Substitutions in a minibinder against a WGR domain-containing protein

The target was a WGR domain-containing protein from Mucilaginibacter gossypii.

Target sequence: MLKLYKKDAAVINYWETWDKDDKTGLIHWGIVGEVGQNEEIHSSLLSSFRKKIQTIINKKIDEGYRHVDIDDHYTLLIEYIIEGIGTPEDIEKRTRLQNKMDEVLGWTGLGHCDGGSTGGGTMEVCCLVIDFDLAKTVIEVALQNTEFANYVRIYDENQ

Starting binder sequence: SLENLLELAKRVQRGNFVYVFKSKKSFLRVFKAFAYVQTGGNLEKAKEGVKIASKKFKEGKLKVDRDPKEVAKEILEEMKKQ

Predicted starting complex, target first:
């Protein structure tokens, strides 16, 4: 797994790669906040898909794409009120939300879900994102008219 | 922010807490709240504990499947011996 970013004037571009199987790699790219595009890279007799992808990686780095350290991500929390330590149903809802956030943030290049908690009167999901305001907007749209629409806030831990 | 830390600290004091962590970052957030509580509200000791926990993650001596309450207790005891 590798994810790279390049900041241009008004947008951030993302480019990522992962293995699909023993003979095929995937690349996925676009503008952060938008679903982007993907392409399969296949092994051939002369070159493995890993070697082909490494050549593409080197080109992206030359174009100015860089890794963003996990510590340079925003920590975005989605908070819900529950009673006490919560119920098994609350824990199941948190798990579904974690999976949904991982899908939504992953496909838009914004980031990923990093965990969650239930207890102390609160159910909460923690996401790591490279752009807080854009991620909040995308999440609000994704949660609208779903079982997750009743959050009390979406906030930046460090603000 | 300090306000968010204080709110999380109140939550972890109120009772049992179920959590899932995928990386050190979400783990250390909850760890810091436990360390803050366990030091009687000492932010500087909680921050020092976070630095030690972060080093243990880099060295492979700490994994996200550990209980952050227990890890905070262990690290704060190590700090007392220094």
């Amino acid at each position: 797994m590798l994810k790279l970013y390049k900041k241009d004037a008004a947008v951030i571009n993302y480019w990522e790669t992962w293995d699909k199987d023993d003979k095929t790699g995937l690349i996925h790219w676009g503008i952060v906040g938008e679903v982007g595009q993907n392409e399969e890279i296949h092994s051939s007799l002369l070159s493995s898909f890993r070697k082909k992808i490494q050549t593409i990686i080197n080109k992206k780095i030359d174009e100015g794409y860089r890794h963003v350290d996990i510590d340079d991500h925003y920590t975005l929390l989605i908070e819900y009120i529950i009673e006490g330590i919560g119920t098994p149903e609350d824990i199941e809802k948190r798990t579904r939300l974690q999976n949904k956030m991982d899908e939504v943030l992953g496909w838009t290049g914004l980031g990923h879900c990093d965990g969650g908690s239930t207890g102390g009167g609160t159910m909460e999901v923690c996401c790591l994102v490279i752009d807080f305001d854009l991620a909040k907007t995308v999440i609000e749209v994704a949660l609208q008219n779903t079982e997750f629409a009743n959050y009390v806030r979406i906030y930046d831990e460090n603000q | 922010s300090l306000e968010n830390l204080l709110e999380l600290a109140k939550r972890v004091q109120r009772g049992n807490f179920v959590y899932v962590f995928k990386s050190k970052k979400s783990f250390l957030r909850v760890f810091k709240a436990f360390a803050y509580v366990q030091t009687g509200g000492n932010l500087e000791k909680a921050k020092e504990g976070v630095k030690i926990a972060s080093k243990k993650f880099k060295e492979g001596k700490l994994k996200v499947d550990r209980d952050p309450k227990e890890v905070a207790k262990e690290i704060l005891e190590e700090m007392k011996k220094q």

All structures and outcomes described here were computed, and none rests on a binding measurement.

(1) The substitution of V to I at binder position 18 left predicted binding about the same as in the starting design. Both residues, on the binder's first strand, rested against target I91 and hydrogen-bonded through their backbone to target R94 and T118. The extra carbon added no contact, and the starting design was retained.

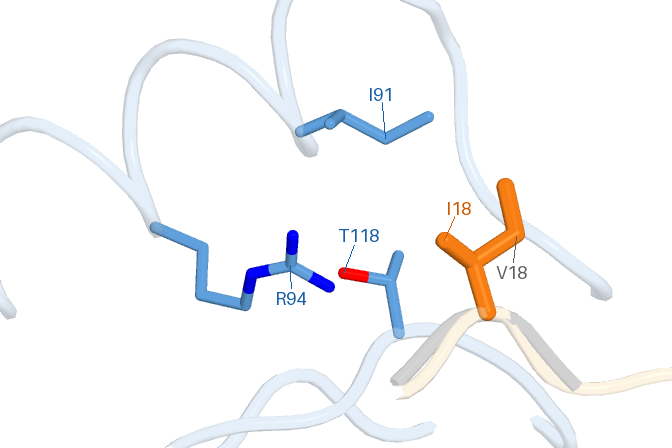
V (gray) to I (orange) at binder position 18, with target I91, R94 and T118 in blue. Each close-up shows one of several predicted models, with close polar atoms joined by dashes; the text follows the consensus of the predictions, so the two can differ.

(2) Changing N to D at position 4, in the binder's first helix, gave a much poorer predicted binder. N4 had hydrogen-bonded to the backbone of target D156, E157 and Q159, whereas D4 formed a salt bridge with target R153 instead. Aspartate cannot donate hydrogen bonds as an amide does, and the new charge pair apparently did not compensate.

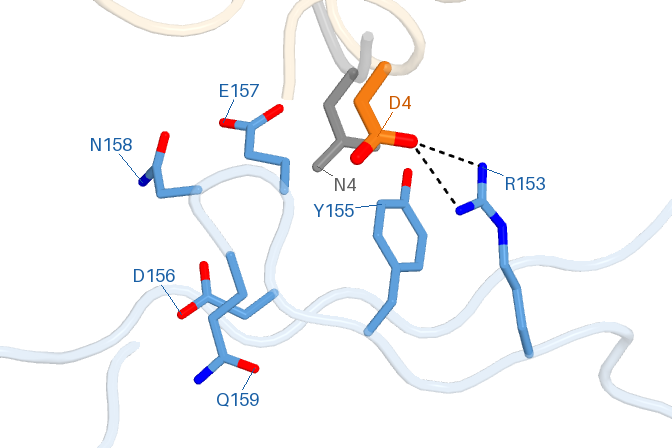
N to D at position 4, with target R153, Y155 and D156 to Q159.

(3) With V to T at position 18, the design ranked higher and became the best design so far. T18 kept the backbone hydrogen bonds and exchanged packing against target I91 for a side-chain hydrogen bond to target R94. Since isoleucine had made no difference, the hydroxyl probably suited this site better than added hydrophobic bulk.

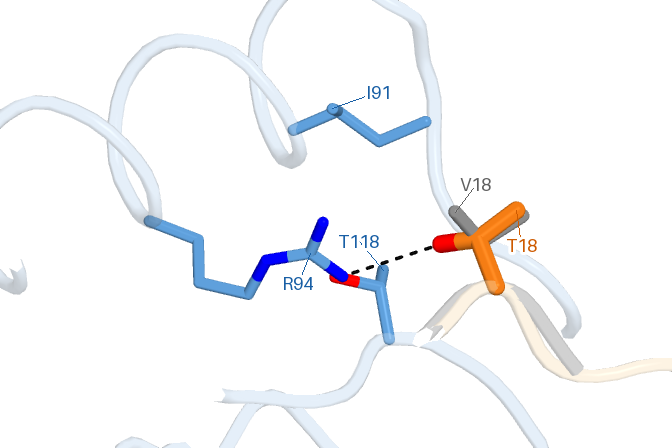
V to T at position 18, with target I91, R94 and T118.

(4) On the T18 background, K to F at position 24 was predicted to diminish binding. K24, in the binder's second helix, had formed a salt bridge with target D71. The phenyl ring offered that carboxylate no polar partner and found no stable contact with the target.

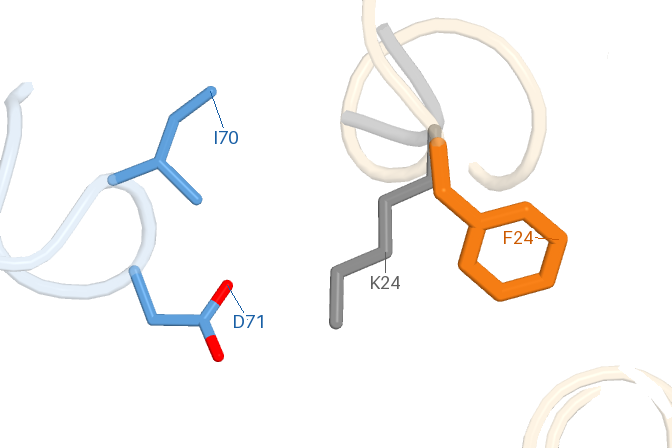
K to F at position 24, with target I70 and D71.

(5) The design with K to Y at position 24 ranked about level with the best design so far and was not kept. Y24 lay against target I70 and D71 and hydrogen-bonded to D71. The contrast with phenylalanine suggested that a polar link to D71 mattered more than positive charge itself.

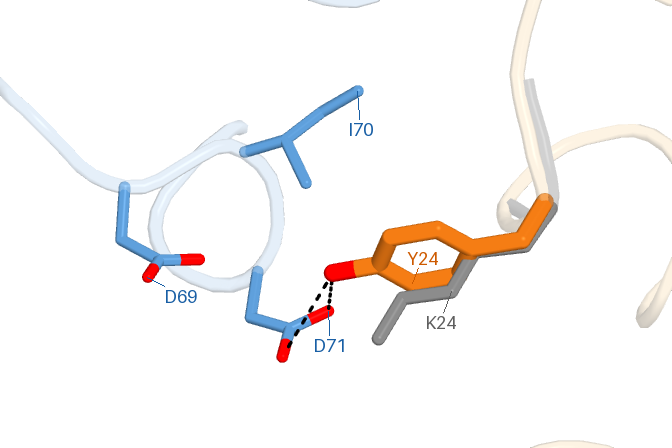
K to Y at position 24, with target D69, I70 and D71.

(6) After E to Q at position 7, in the first helix, predicted binding was essentially unchanged. E7 only grazed target R153 in the best design so far, while Q7 hydrogen-bonded to it. That bond brought no evident advantage, and E7 stayed.

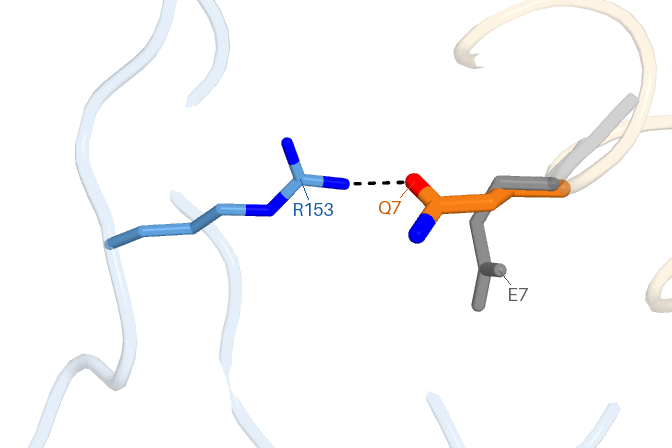
E to Q at position 7, with target R153.

(7) With K to Y at position 25, in the second helix, the design ranked far lower. Y25 still packed against target I70 and L128, but hydrogen-bonded to target D71 in place of the backbone of target H73. Binder K24 also lost its salt bridge to D71, and binder S23 its backbone bond to target D114, suggesting that the ring disturbed its neighbours.

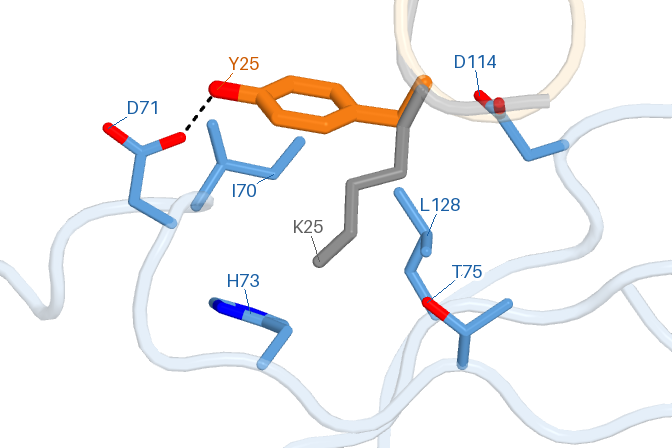
K to Y at position 25, with target I70, D71, H73, D114 and L128.

(8) Changing F to L at position 21, in the first strand, gave a better predicted binder, and L21 was carried forward with T18. Either residue made only marginal contact with target D114. Binder R11 changed partners, but it had done the same in designs 4 and 6 without benefit, so the contacts did not explain the gain.

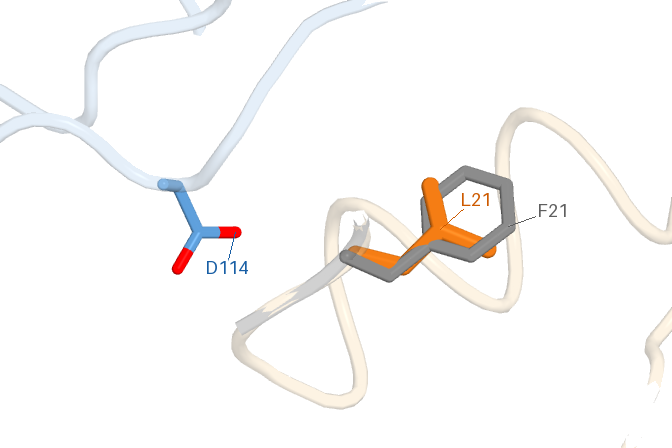
F to L at position 21, with target D114.

(9) The substitution of K to Q at position 25 reduced predicted binding. Q25 preserved the packing against target I70 and L128 and bonded to the I70 backbone, but lost lysine's hydrogen bonds to target T75 and the H73 backbone. A shorter, neutral side chain seemed unable to replace the amino group.

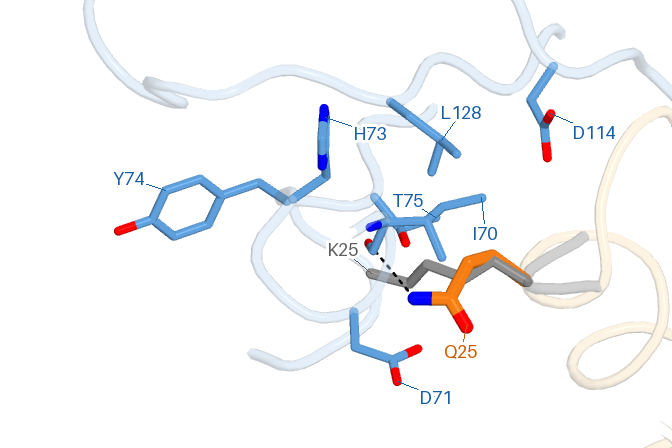
K to Q at position 25, with target I70, H73, T75 and L128.

(10) R to N at position 29, in the second helix, was predicted to diminish binding greatly. R29 had formed salt bridges with target E124 and E157, lain against target L77 and hydrogen-bonded to target Y155. N29 contacted only E157, presumably lacking the length and charge to span this acidic patch.

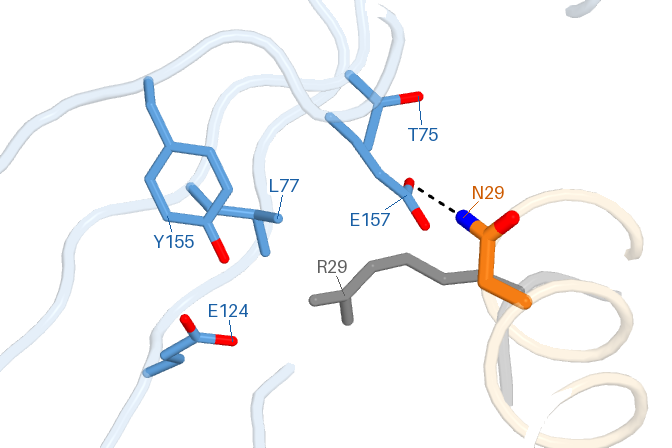
R to N at position 29, with target L77, E124, Y155 and E157.

(11) The design carrying S to N at position 26, in the second helix, ranked lower. Like serine, N26 hydrogen-bonded to target D114, and it also reached target C126, but the bond from its own backbone to D114 disappeared. Binder K24 and K25 lost contacts too, so the larger side chain may have displaced the start of the helix.

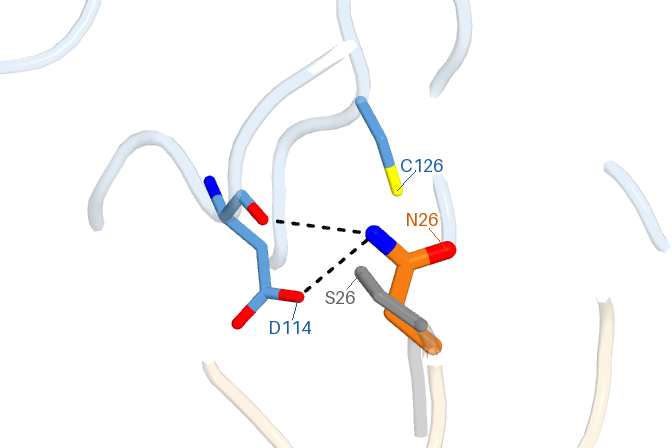
S to N at position 26, with target D114 and C126.

(12) Y to F at position 19, in the first strand, made no appreciable difference to predicted binding. Both rings rested on target S117, which suggested that the hydroxyl was dispensable. The binder kept Y19.

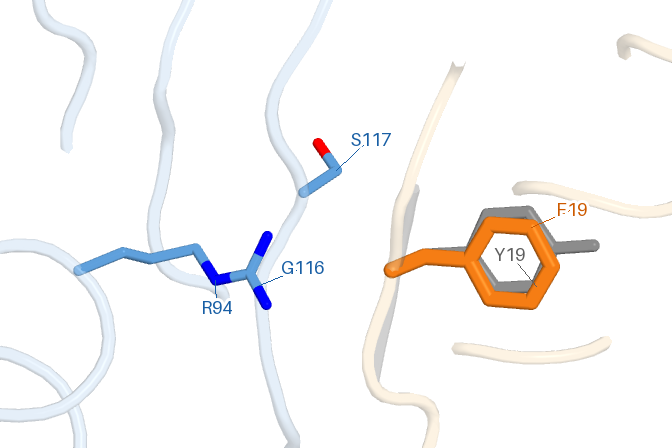
Y to F at position 19, with target R94, G116 and S117.

(13) Changing V to N at position 20, in the same strand, produced a poorer predicted binder. Backbone pairing with target G116 persisted, but a hydrogen bond to target Q98 replaced the packing against target G115. A nonpolar side chain probably covered the flat glycine surface better.

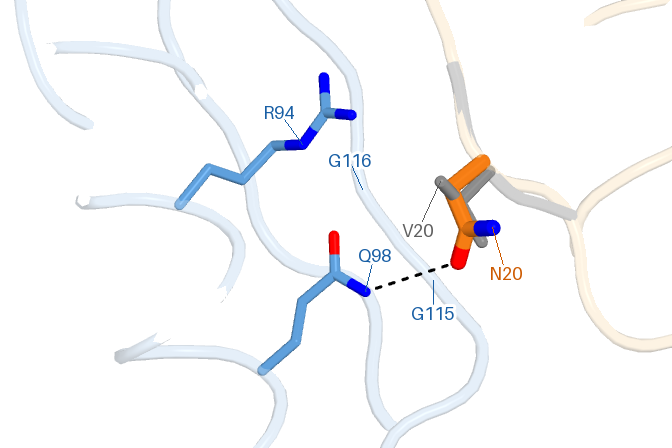
V to N at position 20, with target Q98, G115 and G116.

(14) With E to D at position 7, the ranking hardly moved, and E7 was again retained. In this background both acids formed a salt bridge with target R153. D7 avoided the nearby negative charge of target E79, but binder N4 lost its bond to the backbone of target D156, possibly cancelling any benefit.

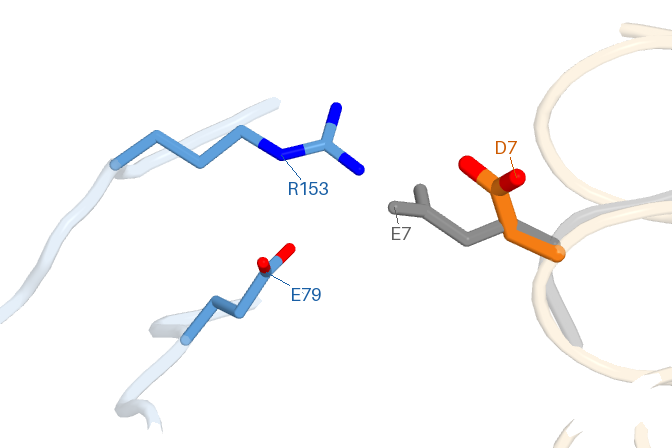
E to D at position 7, with target E79 and R153.

(15) R to A at position 14, in the first helix, was predicted to boost binding, and A14 joined T18 and L21 in the best design so far. R14 had leaned on the target loop at G120 without forming a salt bridge, whereas A14 scarcely reached it. Removing a long, flexible side chain may have helped, although no new contact accounted for the gain.

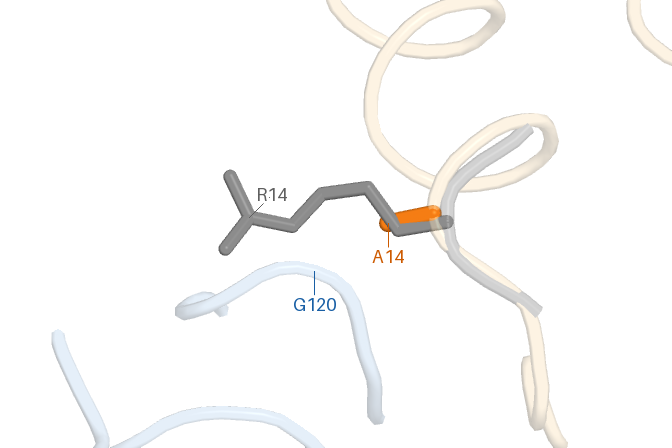
R to A at position 14, with target G120.

(16) Following R to Y at position 11, in the first helix, predicted binding was reduced. Y11 maintained the packing against target G120 and T122 and hydrogen-bonded to T122, but the salt bridges to target E79 and E124 were lost. Pairing with these acids appeared to outweigh arginine's closeness to the positive target R153.

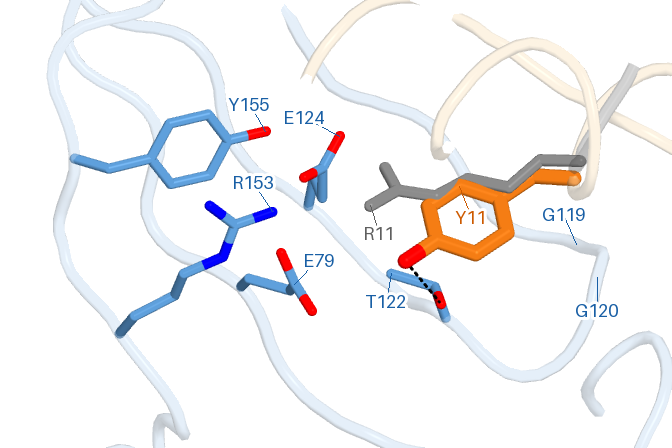
R to Y at position 11, with target E79, G120, T122, E124 and R153.

(17) The design with R to K at position 29 ranked far lower. Although still positive, K29 merely rested against target E157, losing the salt bridges to target E124 and E157 and the contact with target L77. Together with design 10, this pointed to a need for arginine's reach and broad guanidinium group.

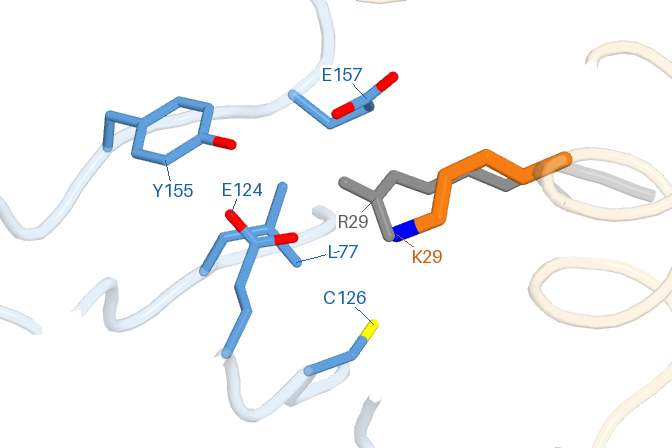
R to K at position 29, with target L77, E124 and E157.

(18) K to H at position 25 sharply reduced predicted binding. H25 kept the contacts with target I70, L128 and T75, but not the hydrogen bond to the backbone of target H73. Every replacement tried here gave up that bond and lysine's full positive charge, a plausible shared cause of their lower ranks.

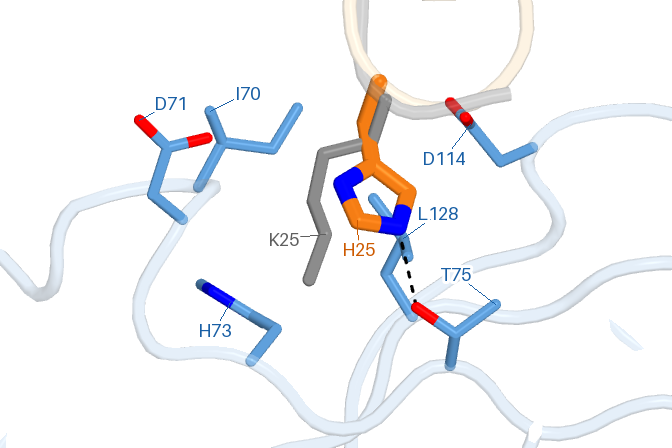
K to H at position 25, with target I70, H73, T75 and L128.

Design 15 was the best overall and ranked far higher than the starting design. It combined V to T at position 18, F to L at position 21 and R to A at position 14.

Final binder sequence: SLENLLELAKRVQAGNFTYVLKSKKSFLRVFKAFAYVQTGGNLEKAKEGVKIASKKFKEGKLKVDRDPKEVAKEILEEMKKQ

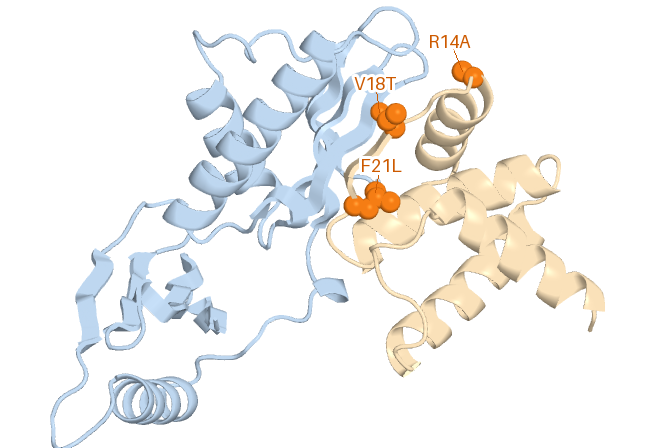
The final complex, with the target in pale blue, the binder in pale orange and side chains that differ from the start as orange spheres.

For this target, the predictions favored a binder whose backbone at positions 18, 20 and 22 paired with target T118, G116 and D114. Nonpolar valine suited binder position 20, and threonine suited position 18, although its hydrogen bond to target R94 did not persist in the final model. In the binder's helices, they favored arginines at positions 11 and 29 facing target E79, E124 and E157, an amide at position 4 and lysine at position 25 to bond with the target backbone, a small serine at position 26 beside target D114, and a polar partner for target D71 at position 24.

Smaller side chains were preferred at binder positions 14 and 21, for unclear reasons, while positions 7 and 19 tolerated conservative substitutions. The predictions argued against an acid at position 4, tyrosine at position 11, asparagine at position 20 or 26, a wholly nonpolar ring at position 24, and any of the tested replacements for binder K25 or R29, even one that preserved the charge.